# Mutational analysis of a helical minibinder against caspase 10

The starting design is a 68-residue minibinder whose two helices, joined by a loop, lie against a largely helical surface of caspase 10 from Boreoeutheria.

Target sequence, which may cover only one domain: MSFQGQNCIPSSFANDSENFRRRLLAIDSQLGDKEVEQLKFLCQDFISQKKLEKSSSALDVFDHLMAKELLSEQDPFFLAELLYTMKQHLLLKYLSYRKEQVRSLLPTLKKLSPFRNLLYELSESIDTDILKEMSFIVKESLPKVQLETVSSNV

Starting design: GKDYQEKMMKMIEIFKEIIDLALKVIDALSDVNDAKRRRRKKKLEKIRKILRKLREYLEEEEKRERRQ

The predicted pose of the binder on its target:
Amino acid sequence: MSFQGQNCIPSSFANDSENFRRRLLAIDSQLGDKEVEQLKFLCQDFISQKKLEKSSSALDVFDHLMAKELLSEQDPFFLAELLYTMKQHLLLKYLSYRKEQVRSLLPTLKKLSPFRNLLYELSESIDTDILKEMSFIVKESLPKVQLETVSSNV
Amino acid sequence: GKDYQEKMMKMIEIFKEIIDLALKVIDALSDVNDAKRRRRKKKLEKIRKILRKLREYLEEEEKRERRQ
Repeated sequence: MSFQGQNCIPSSFANDSENFRRRLLAIDSQLGDKEVEQLKFLCQDFISQKKLEKSSSALDVFDHLMAKELLSEQDPFFLAELLYTMKQHLLLKYLSYRKEQVRSLLPTLKKLSPFRNLLYELSESIDTDILKEMSFIVKESLPKVQLETVSSNV
Repeated sequence: GKDYQEKMMKMIEIFKEIIDLALKVIDALSDVNDAKRRRRKKKLEKIRKILRKLREYLEEEEKRERRQ
């Protein structure tokens, strides 16, 4: 009268996942706040904004990617793509990739849209000096009333 | 539906206007020719190329939305 066969799951299948998670920990240890924000920016098409706002570390992002089956030991390439895009080439070794391997596989396996890649390149190309100069020029083009309205919504 | 497509087309148009403004700003920064900005000429041209590619992407997306 009891349903006991459904509770048997072999724990030995978890060991490869634990080793993979330790490699993800090693990657996370090398990523600071700037890199976490870069990672969150690149993942906007895959992880909801609500979940990204709650994510404060790369581990939080990795958990979301695994939950959506975009990251696993059997298929870690999306994380390799993210690291490659961020120019974190030294971290690819934790996924057993070389930079050249990722580059050759990207045409076939990439998941980041061309639009997302271009936006990322744009954000990385605009430094604080350029941003200040752009902001100065834009103030001439925007009505003063509109600028004050936007500021007051903060 | 029709409301969804209208909202998407409005969003695409807003992005195109922002990109067009950014391109005008980059042109203005590029016209200033002094020693301070010579090193940044390559960076400004890179930014211009990225903005143009973004605009091309949005034009193709607009065409796809009009076909639906």

All structures here are computed, and every effect on binding is a judgment drawn from the predicted interface, with nothing measured.

Binder helix 2 supplies most of the interface. Its I47, I50, L51, L54, Y57 and L58 follow a mostly nonpolar strip running from target I130 past L122 and L118 to F115. On helix 1, binder V25, I26 and L29 cover target M134 and I137. Salt bridges link binder R37 and R40 to target E133, and binder K43 to target D127. Each candidate is made from, and compared with, the best design so far, called the parent.

## 1. R52Q

Binder R52, on helix 2, has no stable contact with the target. With glutamine there, the candidate ranks better and becomes the parent. Q52 also stays off the target, while binder F15 gains contact with target F115. The contacts offer no direct explanation for the gain.

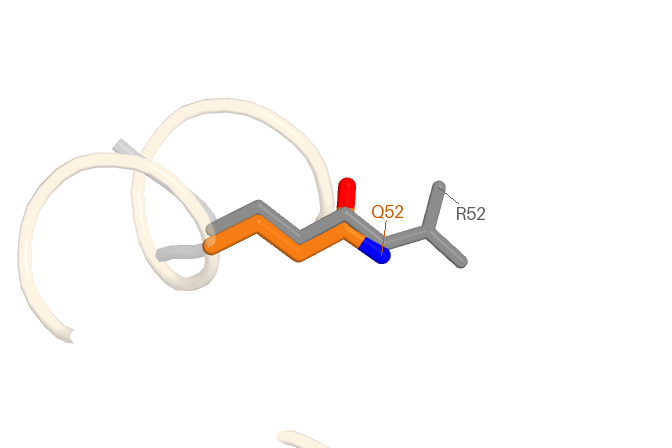
R52Q, with the old side chain gray and the new one orange; target residues, blue in other close-ups, are too distant to appear. These views use one predicted model apiece and draw its polar contacts as dashes; the description keeps to bonds found in a majority of the models.

## 2. R40K

On helix 2, binder R40 forms a salt bridge with target E133 and rests against I130. Lysine is inferior by the score, so the parent stands. K40 keeps the bridge but loses target I130, and binder L21 picks up target L142. The lost packing may account for the decline in this parent.

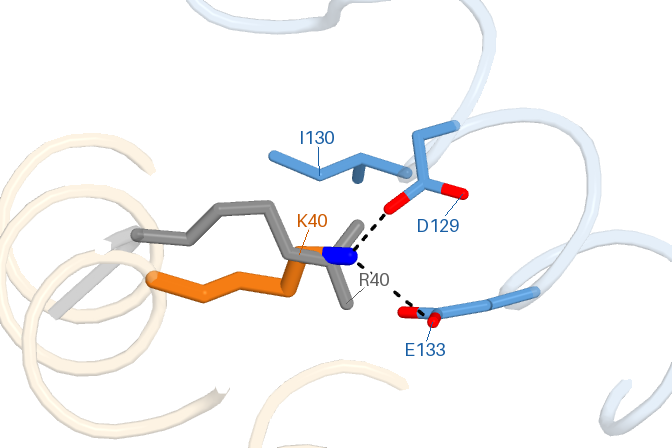
R40K beside target D129, I130 and E133.

## 3. I50V

Binder I50 sits midway along helix 2, against target L118, E121 and L122. The valine candidate ranks worse and is dropped. V50 reaches the same residues, but with one carbon fewer it may fill the space less completely.

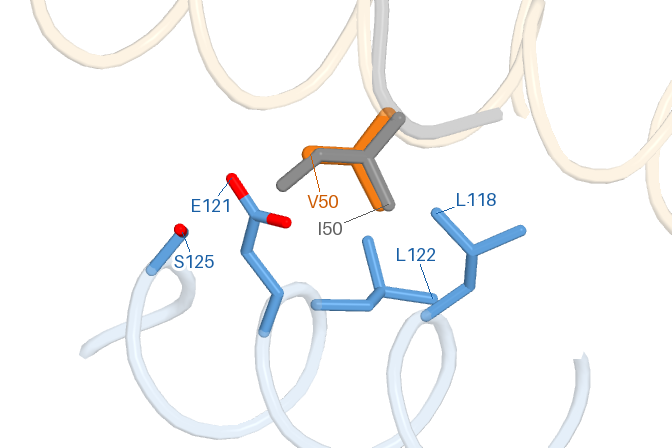
I50V with target L118, E121, L122 and S125.

## 4. F15R, D31E and R37S

On binder helix 1, F15 touches target F115 and D31 has no regular partner. In the loop, binder R37 pairs with target E133. Together the mutations are superior by the score, and all three carry forward.

R15 still lies against target F115, while binder E31 and S37 make no lasting contact, and binder R40 loses target I130. Arginine can interact favorably with an aromatic ring, but no single mutation can be credited. The loop's salt bridge appears dispensable in this combination.

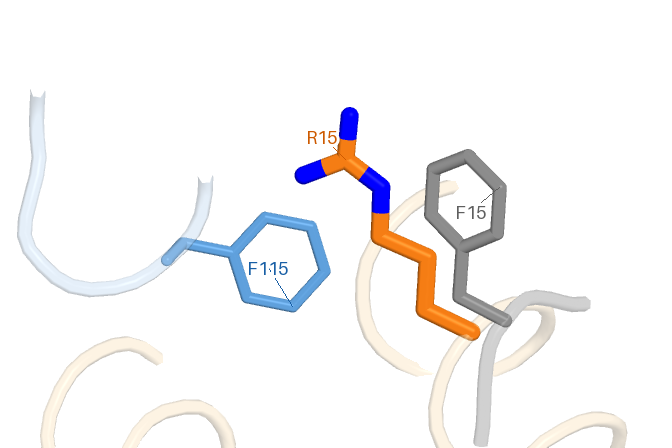
F15R next to target F115.

## 5. L21F and I50V

Binder L21, on helix 1, lacks a consistent contact in this parent, whereas I50 meets target L118, E121 and L122. The ranking is essentially unchanged, and the parent is retained. F21 reaches target V138 and L142, and V50 keeps the isoleucine's partners. The added aromatic packing may offset the cost seen with valine alone.

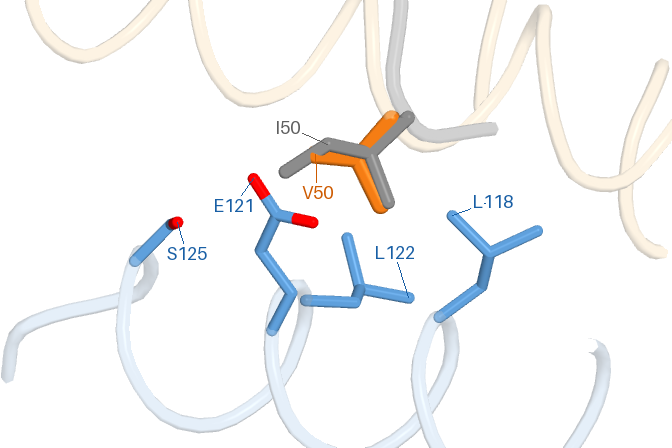
I50V among target L118, E121, L122 and S125.

## 6. L58F

Binder L58 contacts target F115 at the far end of the helix 2 interface. Phenylalanine ranks worse here and is not kept. F58 touches the same residue, so the larger, more rigid ring adds no partner and may fit less well than leucine.

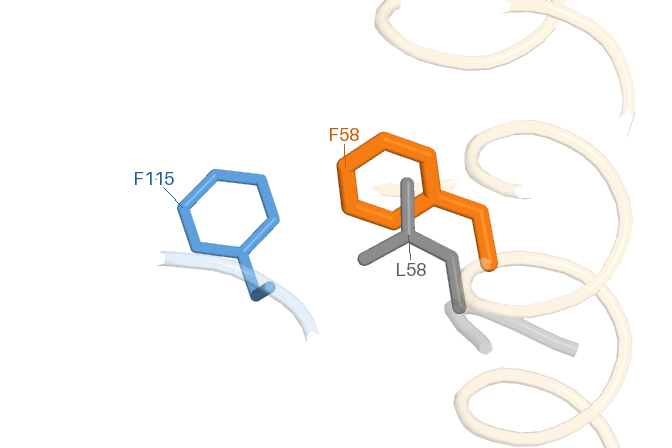
L58F alongside target F115.

## 7. R40M, L51M and L58I

Along binder helix 2, R40 bridges to target E133, L51 meets target L122, and L58 meets target F115. By the score, this candidate is inferior, and it is set aside.

M40 exchanges the salt bridge for nonpolar contact with target I130, while M51 and I58 retain their partners. Binder N33 and K36 form a hydrogen bond and a salt bridge, respectively, with target E133, and binder L29 gains target M134. Either the lost charge or the altered side-chain shapes could outweigh these additions.

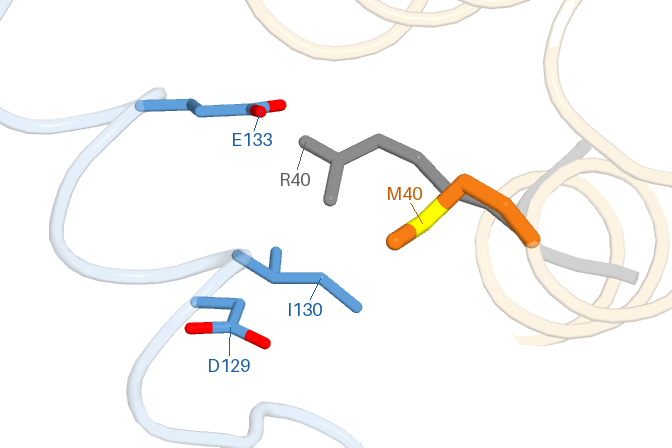
R40M near target D129, I130 and E133.

## 8. L51K, L54Y and Y57F

In the parent, L51 touches target L122, L54 nestles among target F115, L118 and L119, and Y57 covers target P114 and F115. The candidate ranks far worse and is discarded. It cannot be placed reliably on the target, so its contacts are unknown. A charge at 51 or a bulky polar ring at 54 could plausibly disrupt this hydrophobic patch.

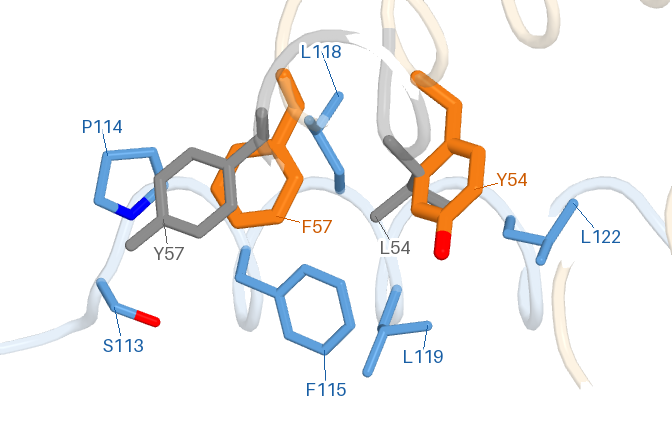
L54Y and Y57F laid onto the parent's pose, with target P114, F115, L118, L119 and L122.

## 9. R15L, L44F and L54Y

Binder R15 lies against target F115, and L44, on helix 2, against target I130. Binder L54 contacts target F115, L118 and L119. The result is far inferior by the score, leaving the parent in place. Again the prediction yields no trustworthy arrangement. L54Y is shared with the previous candidate, which suggests that tyrosine crowds this site, though neither candidate isolates it.

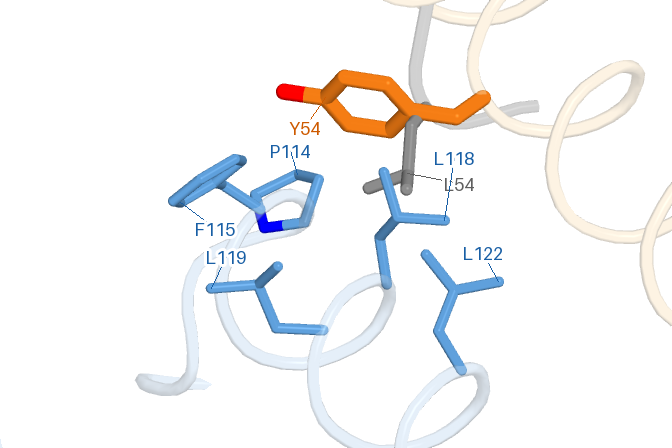
L54Y with target P114, F115, L118, L119 and L122.

## 10. L58D

Aspartate replaces the binder leucine that leans on target F115. This candidate ranks worse, and L58 stays. D58 only grazes the ring, probably because a short, charged side chain offers little nonpolar surface and favors water.

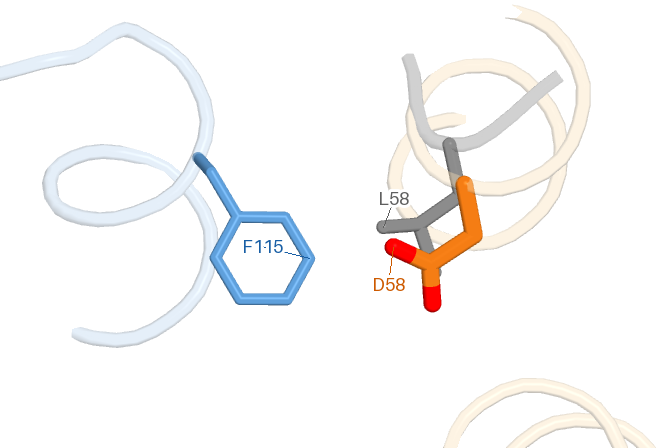
L58D beside target F115.

## 11. R15V

Binder R15 reaches from helix 1 to target F115. Substituting valine makes the design rank far worse, so arginine remains. V15 has no persistent target contact. Both phenylalanine and arginine reach the ring, which suggests that this position needs a long or large side chain.

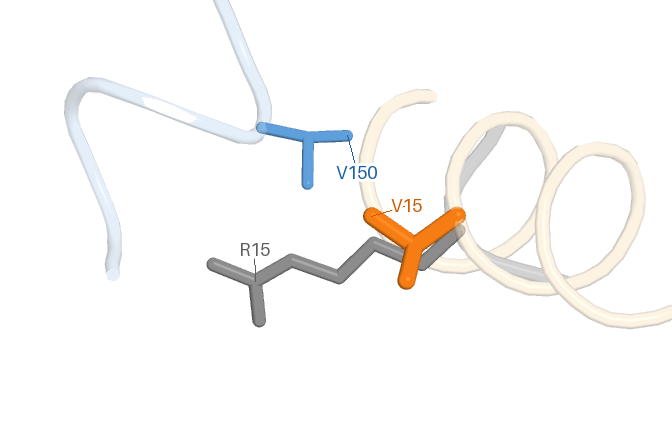
R15V with target V150, the old binder laid onto the new pose.

## 12. A22L and R40K

Binder A22, on helix 1, makes no stable contact, and R40 pairs with target E133. The double mutant ranks better and takes over as the parent.

L22 brushes target M134, K40 preserves the salt bridge, and binder L29 gains contact with target M134. Fuller packing around that methionine is a plausible cause. R40K alone ranks worse in candidate 2, but there it removes a contact with target I130 that this candidate's parent already lacks, so the two contributions remain unresolved.

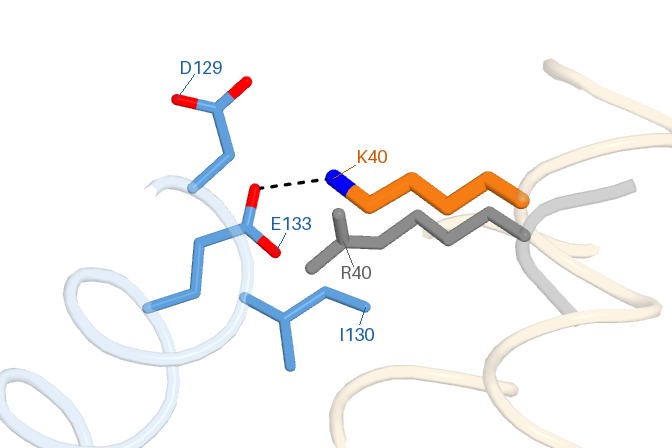
R40K with target D129, I130 and E133.

## 13. I50M

Methionine replaces binder I50, which faces target L118, E121 and L122. The mutation proves inferior by the score and is not adopted. M50 keeps those partners, but other contacts shift. Binder I47 trades target I126 for L122, binder Y57 gains target L118, and binder R15 loses target F115. The longer side chain may change how the helices seat.

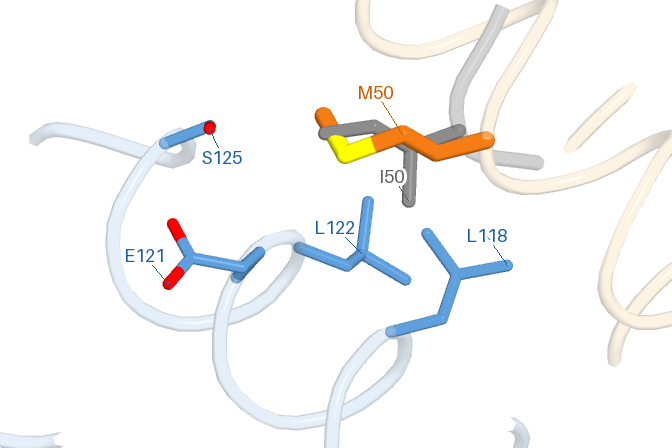
I50M facing target L118, E121, L122 and S125.

## 14. V25I

Binder V25 lies over target M134 and I137. Isoleucine ranks about level with it, and the parent is unchanged. I25 additionally reaches target V138, while binder L21 loses target L142, so gain and loss may cancel.

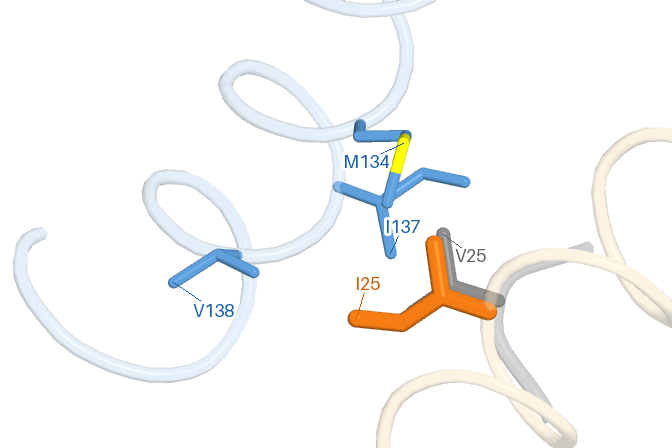
V25I against target M134, I137 and V138.

## 15. K43I and I47L

Binder K43 bridges to target D127 and touches I130, and binder I47 contacts target S125, I126 and I130. The pair ranks worse and is not carried forward.

I43 keeps target I130 without the bridge, and L47 shifts from target I130 to L122. Binder R39 takes up target D127 and binder K46 gains target S125, but binder L44 loses target I130. Thinner coverage of that isoleucine may be the cost, although the mutations cannot be separated.

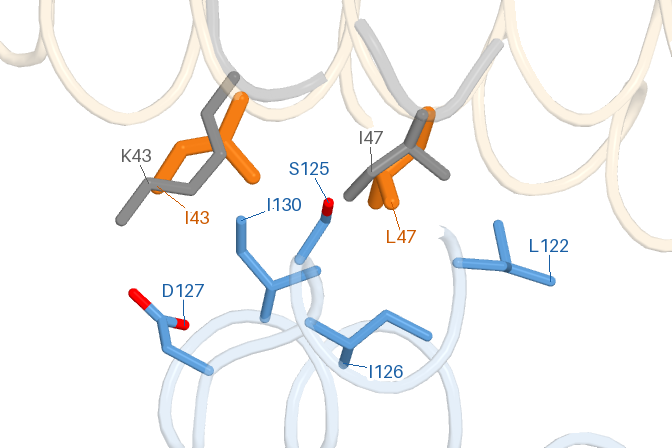
K43I and I47L with target L122, S125, I126, D127 and I130.

## 16. L44E

Binder L44 rests on target I130. With glutamate in its place, the candidate is far inferior by the score and is rejected. E44 lies near the likewise negative target E133, and binder I26 and L29 both lose target M134, although binder V25 gains target V138. Charge repulsion and lost hydrophobic contact probably act together, with effects that extend to helix 1.

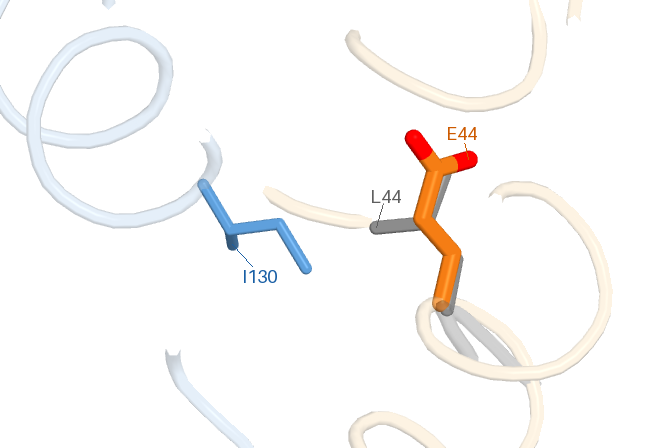
L44E next to target I130.

## 17. L44E, I50M and Y57W

In the parent, L44 contacts target I130, I50 contacts target L118, E121 and L122, and Y57 contacts target P114 and F115. This combination ranks far worse, and none of it is kept.

E44 again approaches target E133, M50 loses target L118, and W57 retains the tyrosine's partners. Binder I18 parts from target V150, as do binder I26 and L29 from target M134. L44E alone causes a large decline and likely dominates here, leaving the effect of tryptophan unknown.

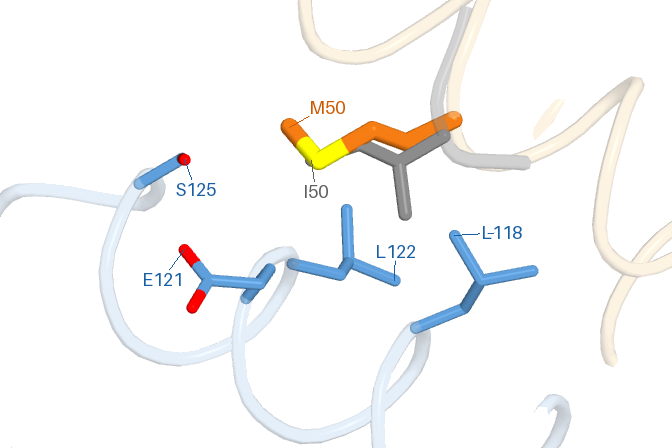
I50M near target L118, E121, L122 and S125.

## 18. I18V and L29A

On binder helix 1, I18 touches target V150, and L29 spans target E133, M134 and I137. Shortening both gives a candidate that ranks worse, so the parent holds.

V18 no longer engages the target, and A29 only skims target E133 and I137. New contacts join binder V25 to target V138, binder A28 to target I137, and binder N33 to target E133. They apparently do not compensate for the lost nonpolar bulk.

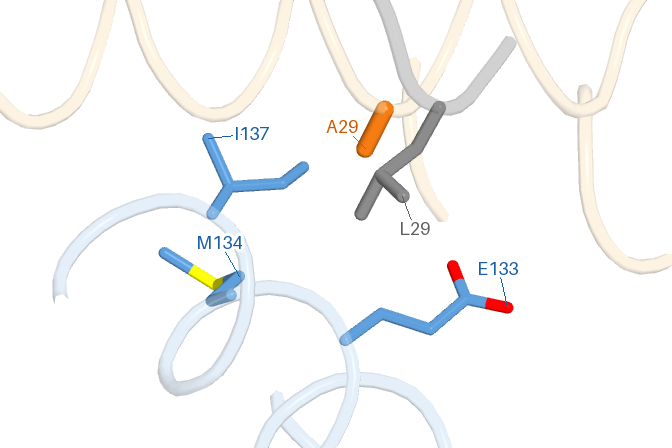
L29A with target E133, M134 and I137.

## 19. I47V and I50V

Binder I47 meets target S125, I126 and I130, and binder I50 meets target L118, E121 and L122. With valine at both positions, the ranking stays about the same and the parent is kept. V47 loses target I130 and V50 loses target L118, while binder K46 gains target S125 and binder L54 gains target L122. Neighboring residues may thus make up for the smaller side chains.

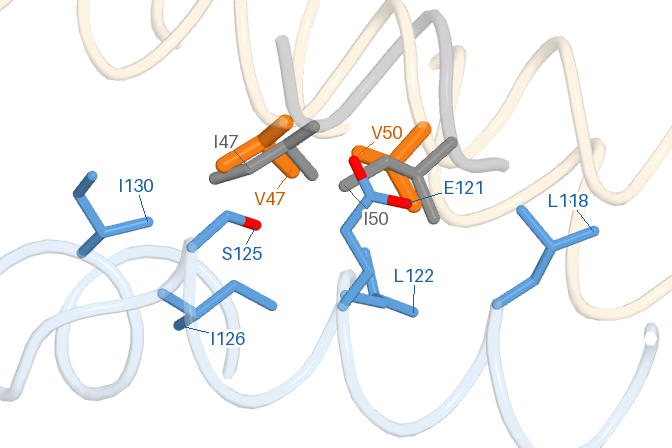
I47V and I50V with target L118, E121, L122, S125, I126 and I130.

## Final design and target preferences

The best design is candidate 12, which carries F15R, A22L, D31E, R37S, R40K and R52Q. It ranks far better than the starting design, and its interface is predicted with confidence.

Final sequence: GKDYQEKMMKMIEIRKEIIDLLLKVIDALSEVNDAKSRRKKKKLEKIRKILQKLREYLEEEEKRERRQ

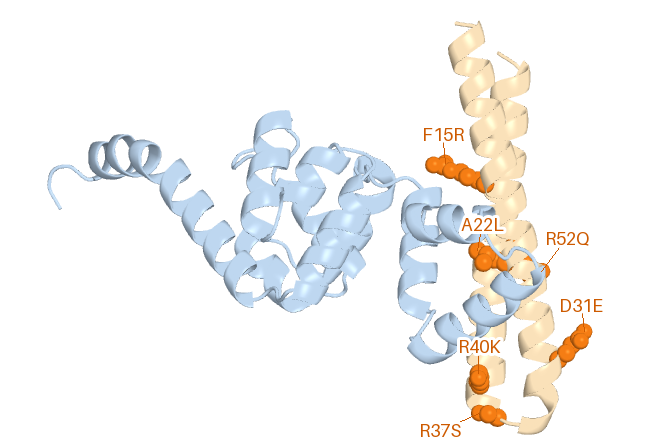
The final complex, with the target pale blue, the binder pale orange, and side chains that differ from the start as orange spheres.

The predictions favor a continuous hydrophobic face on binder helix 2, with L44, I47, I50, L51, L54, Y57 and L58 covering the target from I130 to F115. Shape appears to matter along with hydrophobicity. Leucine is preferred to phenylalanine or aspartate at 58, and isoleucine to methionine or valine at 50, although valine is tolerated in some combinations.

On helix 1, they favor a side chain at 15 long enough to reach target F115, such as arginine. They also favor substantial aliphatic residues around target M134 and I137, supplied by binder L22, V25, I26 and L29, with binder I18 and L21 extending the surface to target V150 and L142. The best design keeps positive charges at 40 and 43, opposite target E133 and D127.

The clearest changes to avoid for predicted binding are a negative charge at binder position 44 and a short side chain such as valine at 15. Tyrosine at 54 and lysine at 51 are also suspect, though that evidence comes only from combined mutations.